User: The target is formyltetrahydrofolate deformylase from Gammaproteobacteria, possibly a single domain of it. Where does this nanobody sit on it?

Target: MKLKLTPTQNLCVGFLESGYELIQLDEQFFFVKGDRRQKVLPKTLEALVNRGALLHQKDGSYCLTDEFMEHRRRMRSPDSAQAIRH

Starting nanobody: EVQLVESGGGVVQPGRSLRLSCAASGFSVRWNAMHWVRQAPGKGLEWIGNILLAGETEYNPSLKSLVTISRDDSTNTLYLQMNSLRAEDTAIYYCARAVRVINSSGEVEEEIYWGKGTLVTVSS

Structure prediction before any mutation:
């Protein structure tokens, strides 16, 4: 899995981690949560799938992969915070 | 307007192969979860398989050795290749698009757009 993401890709991951869901309206894709909407280009979604961060599912939904979520947990681990304490 | 139009059905002899097409308009097949489903006379719907973003495919285990799903992004067309056809493969074959939408209550839900189907009859 290629783990380094572009800034745009990181924003998309952040929306999913914050509980936004991906929907389609006509030919456009949006992250939605309550009344909030943020457009996303499908090429960004494709890039995330190709990098192993995102899984496209048969009902049309998207989720972060288990592998990527485990990697994100390691990046935010207390070990990283503990390294700064000194 | 979203439209899905299947073609390529007809009468074929057992043991032959057949390729079905699904011409899509109003959206890009490349970016969408696309499915093939069939319904034999007097039976329920049977899922055949799907093709997802980035081209990943998944198949009904009972049909996996007999079918292949592909797409051509430049013509916006979905395909179903069927091999070694049998009488029990007689059915109306549909393509479908599965998407997540917001309903009138503001909730995200699955919506499925269906084609009108193409009839395949396997008969000697």
């Amino acid at each position: 899995m290629k783990l380094k993401l572009t800034p745009t890709q990181n924003l998309c991951v952040g929306f999913l981690e914050s509980g936004y869901e991906l929907i389609q309206l006509d030919e456009q894709f949006f992250f939605v949560k309550g009344d909030r909407r943020q457009k996303v280009l499908p090429k960004t979604l494709e890039a995330l799938v190709n990098r192993g961060a995102l899984l496209h599912q048969k009902d049309g939904s998207y989720c972060l992969t288990d592998e990527f979520m485990e990697h994100r947990r390691r990046m935010r681990s207390p070990d990283s915070a503990q390294a700064i304490r000194h | 307007e979203v439209q899905l139009v299947e073609s390529g059905g007809g009468v074929v002899q057992p043991g032959r192969s057949l390729r079905l097409s699904c011409a899509a308009s109003g959206f890009s097949v490349r970016w969408n979860a696309m499915h093939w489903v069939r319904q034999a006379p007097g039976k329920g719907l049977e899922w055949i398989g799907n093709i997802l973003l980035a081209g990943e495919t998944e198949y009904n285990p009972s049909l996996k050795s007999l079918v292949t799903i592909s797409r051509d992004d430049s013509t916006n067309t979905l395909y179903l290749q069927m091999n070694s056809l049998r009488a029990e493969d007689t059915a109306i074959y549909y393509c479908a698009r599965a998407v997540r939408v917001i309903n009138s209550s503001g909730e995200v839900e699955e919506e499925i757009y269906w084609g009108k189907g193409t009839l395949v009859t396997v008969s000697s």

Model: It is modelled across a helix, neighboring strands and their loops. The structures and the changes in binding are all predictions, with nothing measured. Numbering runs sequentially along each chain, not by an antibody scheme.

User: Each trial alters the best nanobody so far, the baseline. What about leucine in place of Ile102, which in CDR3 touches target Ile23 and Val32?

Model: Predicted affinity increases, and this becomes the baseline. Leucine keeps both hydrophobic partners, while binder Arg100 loses contact with target Ile23. The contacts don't explain the gain.

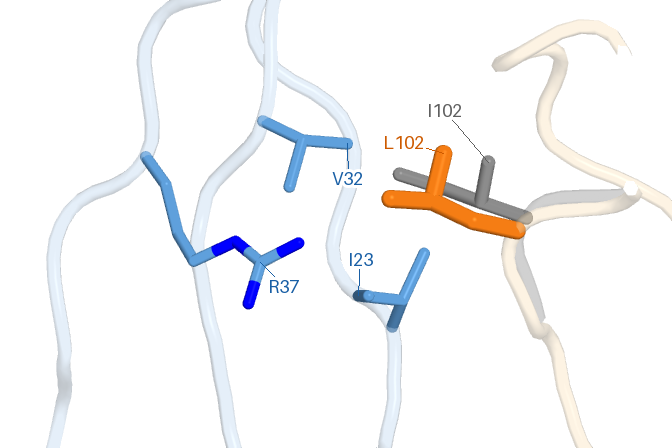
Leucine in place of Ile102 near target Ile23, Val32 and Arg37, with the old side chain gray, the new orange and target residues blue. In every panel, a dashed line is a polar contact in that particular model; some don't hold up in repeat predictions, and the text doesn't count them.

User: And threonine in place of Arg100? This CDR3 arginine forms a salt bridge with target Asp59, lies against Gly60 and Ser61, and hydrogen-bonds to Gln24, backbone to backbone.

Model: It is predicted to weaken binding greatly, so the baseline stays. No reliable pose emerges. Short, neutral threonine probably cannot replace arginine's reach and charge.

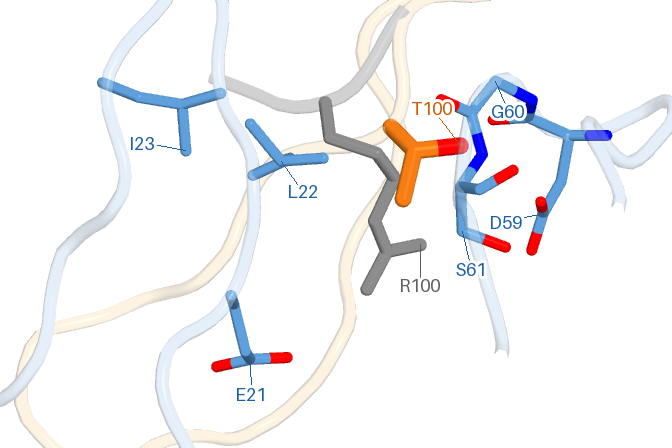
Threonine in place of Arg100, overlaid on the baseline pose near target Asp59, Gly60 and Ser61.

User: What about proline in place of Ala33, a CDR1 residue that grazes target His56, Gln57, Lys58 and Gly60?

Model: Predicted affinity decreases sharply, and alanine stays. The binder's placement becomes uncertain. Proline restricts the backbone and lacks an amide hydrogen, which may distort CDR1.

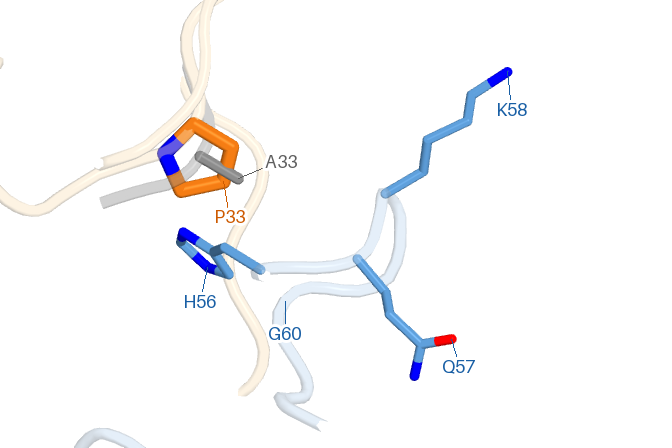
Proline in place of Ala33, near target His56, Gln57 and Lys58.

User: Take tyrosine in place of Arg100, the partner of target Asp59, with isoleucine in place of Val101, which brushes target Ile23 and Gln24.

Model: The pair is predicted to destabilize the complex greatly and is dropped. There is no dependable pose. Losing the salt bridge is a plausible cause, though neither replacement is isolated.

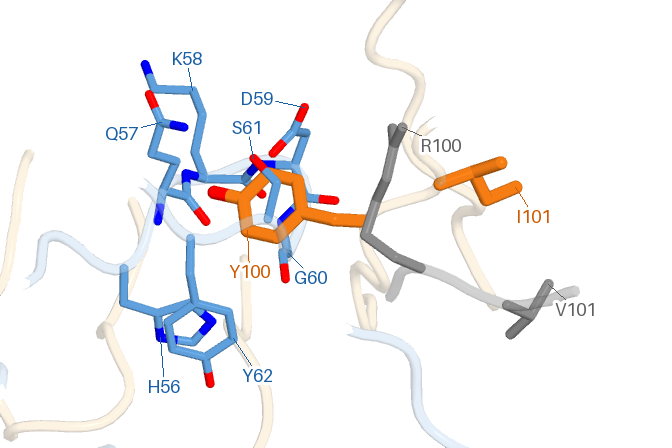
Tyrosine in place of Arg100 and isoleucine in place of Val101, overlaid on the baseline pose near target His56 through Tyr62.

User: How about tyrosine in place of Val99 and aspartate in place of Glu110? These CDR3 residues rest against target Gln24 and Asp59, respectively.

Model: Predicted affinity decreases steeply, leaving the baseline unchanged. Tyrosine still touches Gln24, but the new aspartate sits close to the negative Asp59. Binder Arg100 gains a salt bridge with target Glu21 and loses contact with Gly60. Charge repulsion may be to blame, as may tyrosine's bulk.

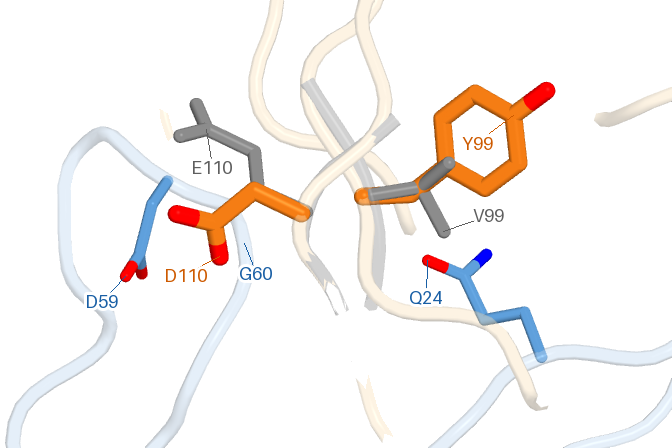
Tyrosine in place of Val99 and aspartate in place of Glu110, near target Gln24 and Asp59.

User: Consider serine in place of Asn32, threonine in place of Ala98 and threonine in place of Glu110. The CDR1 asparagine hydrogen-bonds to target Gln24, and the other two touch Asp59.

Model: Predicted affinity is about the same, so the baseline stands. Both threonines touch target Asp59, with Thr98 hydrogen-bonding to the target backbone at Lys58 and Thr110 at Asp59. Binder Arg100 gains a salt bridge with target Glu21. Serine loses the Gln24 bond and only skims target His56, so gains and losses may cancel.

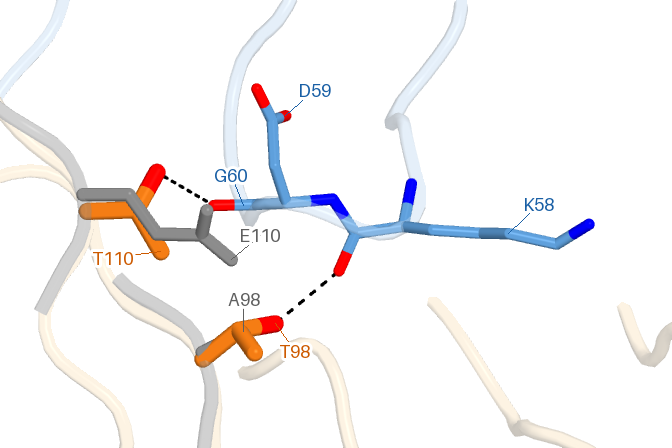
Threonines in place of Ala98 and Glu110, near target Lys58 and Asp59.

User: What of arginine in place of Ala98, isoleucine in place of Val99 and leucine in place of Arg100? That stretch meets target Gln24 and the turn around Asp59.

Model: Together they are predicted to weaken binding severely, and none is kept. The binder cannot be placed with confidence. An arginine two positions earlier apparently does not make up for the one removed, at least in this combination.

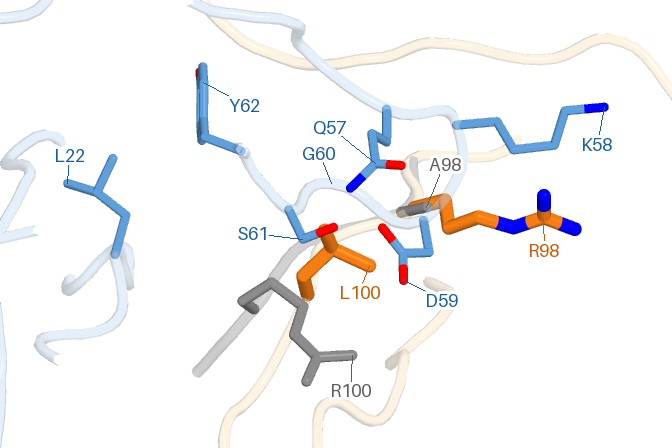
Leucine in place of Arg100 and arginine in place of Ala98, overlaid on the baseline pose near target Gln57 through Tyr62.

User: And phenylalanine in place of Arg97, tyrosine in place of Arg100 and isoleucine in place of Leu102? In order, the old residues hydrogen-bond to target Gln24, pair with Asp59, and touch Ile23 and Val32.

Model: Predicted affinity decreases greatly, and the baseline holds. The pose is unresolved. Exchanging two CDR3 arginines for aromatic rings probably sacrifices useful polar contacts.

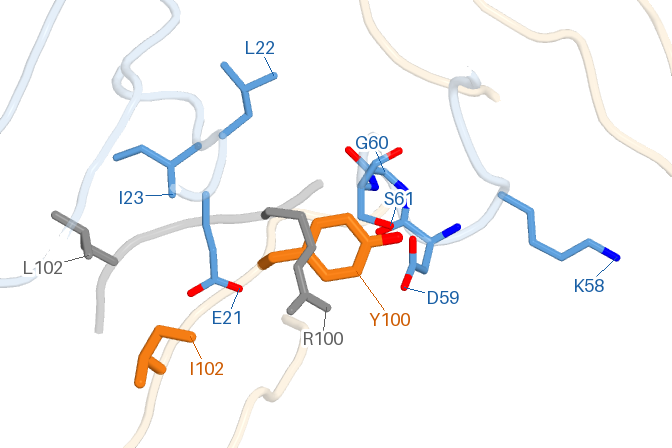
Tyrosine in place of Arg100 and isoleucine in place of Leu102, overlaid on the baseline pose near target Glu21, Ile23 and Asp59.

User: What does aspartate in place of Val99 do, where valine leans on target Gln24?

Model: It is predicted to destabilize the complex severely, so valine stays. No trustworthy pose results. A carboxylate may be costly to bury here, especially near target Asp59.

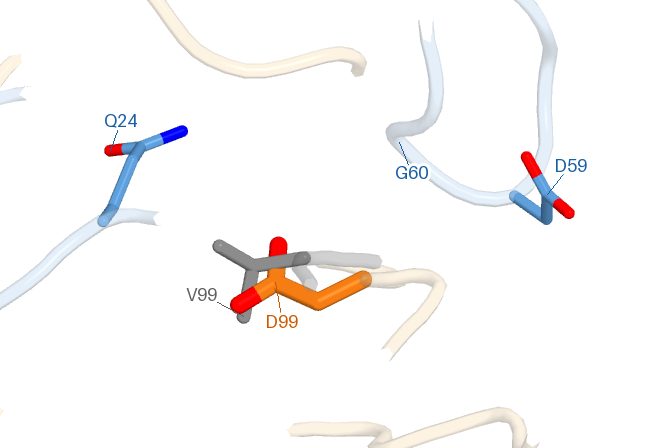
Aspartate in place of Val99, overlaid on the baseline pose near target Gln24 and Asp59.

User: How about histidine in place of Asn32, which bonds to target Gln24, and tyrosine in place of Glu110, which touches target Asp59?

Model: There is a large decrease in predicted affinity, and both are discarded. The binding geometry is uncertain. Either ring could crowd the interface, but their effects cannot be separated.

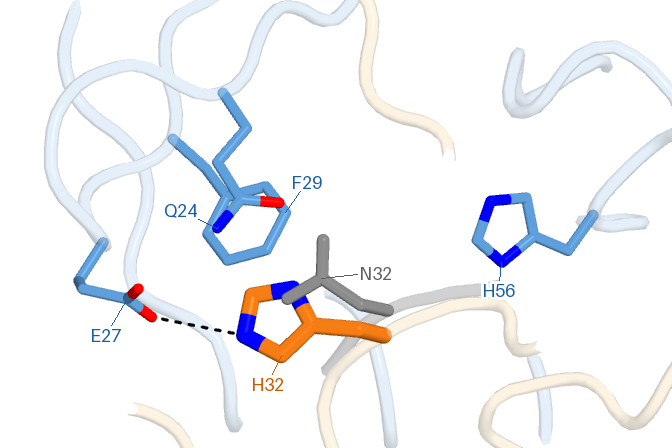
Histidine in place of Asn32, near target Gln24, Glu27, Phe29 and His56.

User: Take arginine in place of Gly26 in CDR1, aspartate in place of Asn50 in CDR2 and lysine in place of Val101 in CDR3. The originals lightly brush target Glu27, Lys58, and Ile23 and Gln24, respectively.

Model: This set is predicted to weaken binding greatly and is not kept. Without a credible pose, the cause is unclear. The new charges or the loss of a flexible glycine might disturb the loops.

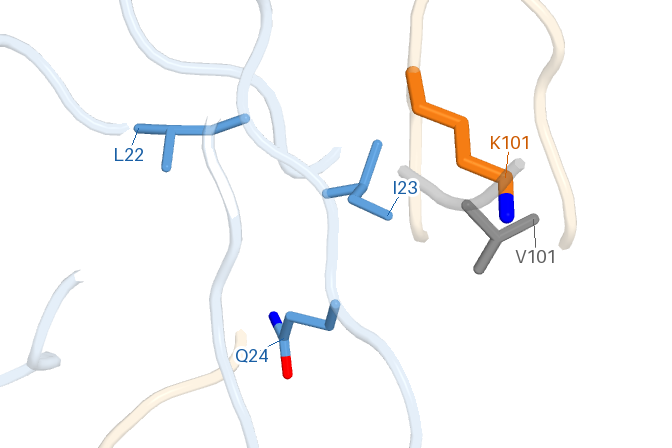
Lysine in place of Val101, overlaid on the baseline pose near target Leu22, Ile23 and Gln24.

User: What about valine in place of Ala54, arginine in place of Glu58 and proline in place of Leu102? In CDR2, the alanine touches target Val49 and the glutamate pairs with target Lys58. The leucine meets target Ile23 and Val32.

Model: Predicted affinity decreases sharply, so the baseline remains. No convincing arrangement appears. Arginine could repel target Lys58, and proline could bend CDR3.

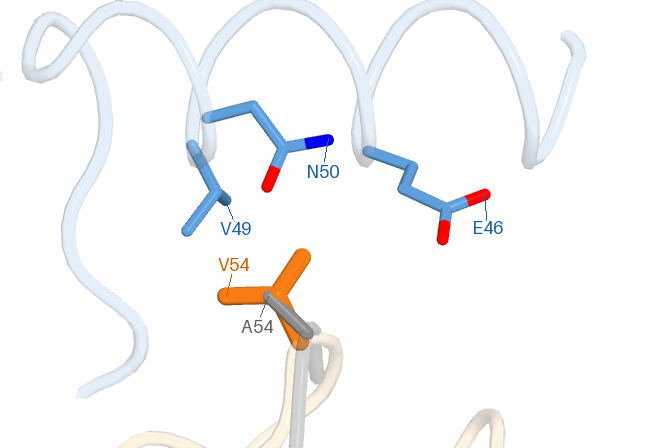
Valine in place of Ala54, near target Glu46, Val49 and Asn50.

User: And isoleucine in place of Val99, beside target Gln24, with threonine in place of Glu110, beside target Asp59?

Model: The pair is predicted to stabilize the complex and becomes the baseline. Both contacts persist, and threonine adds a hydrogen bond to the Asp59 backbone. Binder Arg97 and Arg100 gain salt bridges with target Glu27 and Glu21, respectively. A neutral hydroxyl likely suits this acidic loop better than a carboxylate, though neither replacement is tested alone.

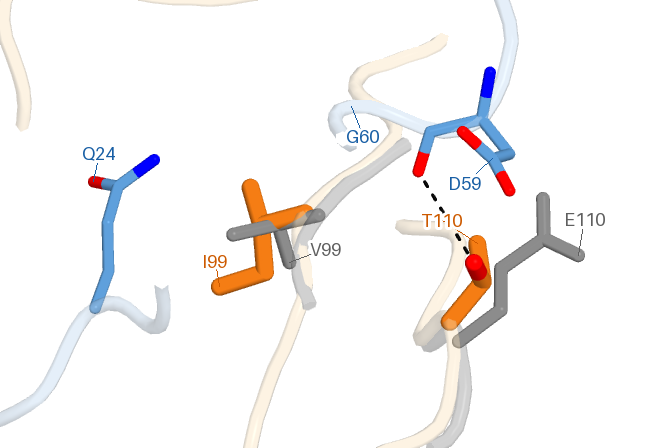
Isoleucine in place of Val99 and threonine in place of Glu110, near target Gln24 and Asp59.

User: What happens with lysine in place of Arg30, which forms a salt bridge from CDR1 to Glu46 on the target helix?

Model: Predicted affinity is essentially unchanged, and arginine stays. Lysine keeps the bridge while packing shifts elsewhere: binder Leu53, for example, takes over from Ala54 against target Val49. Either positive side chain seems to serve.

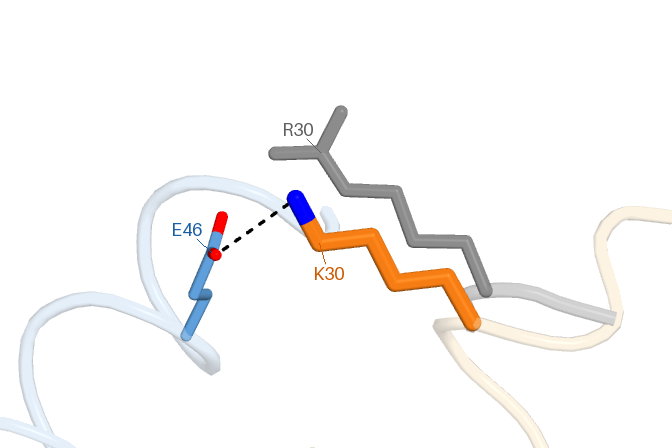
Lysine in place of Arg30, near target Glu46.

User: Consider aspartate in place of His35, tyrosine in place of Asn50 and phenylalanine in place of Glu56. The CDR1 histidine rests on target Lys58 and hydrogen-bonds to its backbone, the asparagine grazes that lysine, and the CDR2 glutamate has no consistent partner.

Model: They are predicted to weaken binding and are dropped. Aspartate loses the hold on Lys58. Tyrosine touches target His56 and bonds to its backbone, and phenylalanine reaches target Leu55. Among other shifts, binder Leu53 loses its backbone bond to target His56, and binder Trp31 leaves target Phe29. The new packing apparently fails to repay these losses.

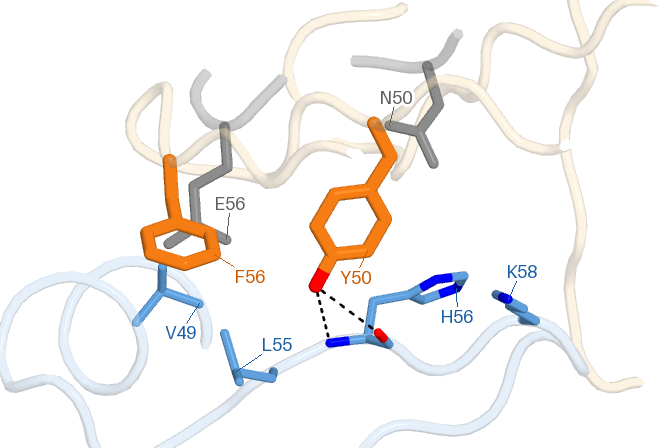
Tyrosine in place of Asn50 and phenylalanine in place of Glu56, near target Leu55, His56 and Lys58.

User: What of threonine in place of Ser28, arginine in place of Glu56 and valine in place of Ile99? Only the isoleucine has a steady target contact, with Gln24.

Model: This combination is predicted to strengthen binding and becomes the baseline. Arginine lies against target Val49 and hydrogen-bonds to its backbone. Valine keeps the Gln24 contact, the CDR1 threonine finds no lasting partner, and binder Arg97 loses its bridge to target Glu27. The added grip on the helix may contribute, but no replacement is isolated.

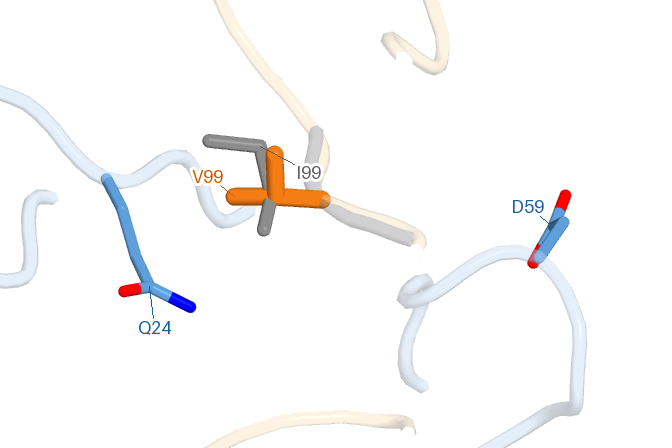
Valine in place of Ile99, near target Gln24 and Asp59.

User: How about tyrosine in place of Phe27, valine in place of Ala98 and asparagine in place of Arg100? The CDR1 phenylalanine skims target Glu27, the alanine touches Asp59, and the arginine now bridges both Glu21 and Asp59.

Model: Predicted affinity decreases, and the baseline stays. Tyrosine and valine keep the old contacts. Asparagine retains the backbone bond to target Gln24 and bonds to the Gly60 backbone, but both salt bridges vanish. Binder Thr110 and Leu53 also lose target Asp59 and Tyr62, respectively. The missing positive charge is a likely contributor.

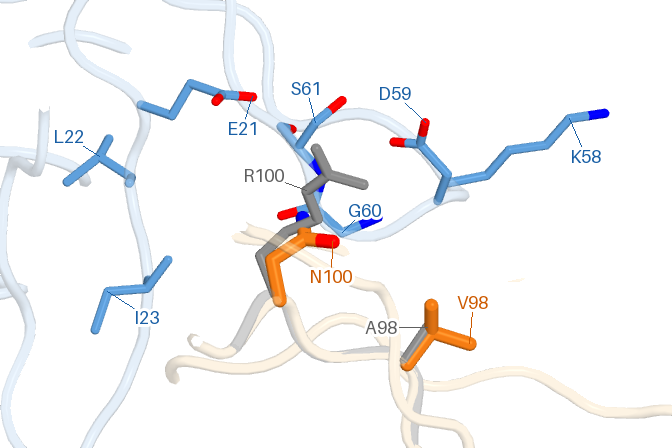
Asparagine in place of Arg100 and valine in place of Ala98, near target Glu21, Asp59 and Gly60.

User: Which design ranks best overall?

Model: The current baseline, with threonine in place of Ser28, arginine in place of Glu56, leucine in place of Ile102 and threonine in place of Glu110. Its predicted affinity is far higher than the start's, and its interface is modelled with confidence.

Final nanobody: EVQLVESGGGVVQPGRSLRLSCAASGFTVRWNAMHWVRQAPGKGLEWIGNILLAGRTEYNPSLKSLVTISRDDSTNTLYLQMNSLRAEDTAIYYCARAVRVLNSSGEVETEIYWGKGTLVTVSS

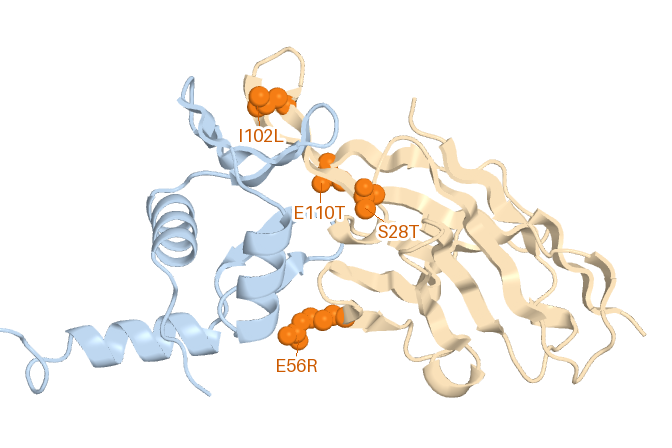
The whole final complex, with the target pale blue, the binder pale orange and side chains that differ from the start as orange spheres.

User: So what does this target want from a binder?

Model: The predictions favor a long, positive side chain at binder position 100, where arginine pairs with target Glu21 and Asp59. Every variant lacking it fares worse. Around it, they favor valine or isoleucine at 99 against target Gln24, leucine at 102 against target Ile23, and a small, neutral hydrogen-bond donor at 110.

On the target helix, the favored design uses a positive charge at binder position 30, hydrophobic packing from binder Trp31, Leu53 and Ala54, and the reach of binder Arg56. Binder Asn32 and Arg97 supply hydrogen bonds to target Gln24, and binder His35 to the target's Lys58 backbone, though none of these three is tested alone.

The predictions disfavor proline at binder position 33 and aspartate at 99. With less certainty, because the replacements come in groups, they also argue against aspartate at 35 or 110, rings at 32 or 110, and a positive charge facing target Lys58.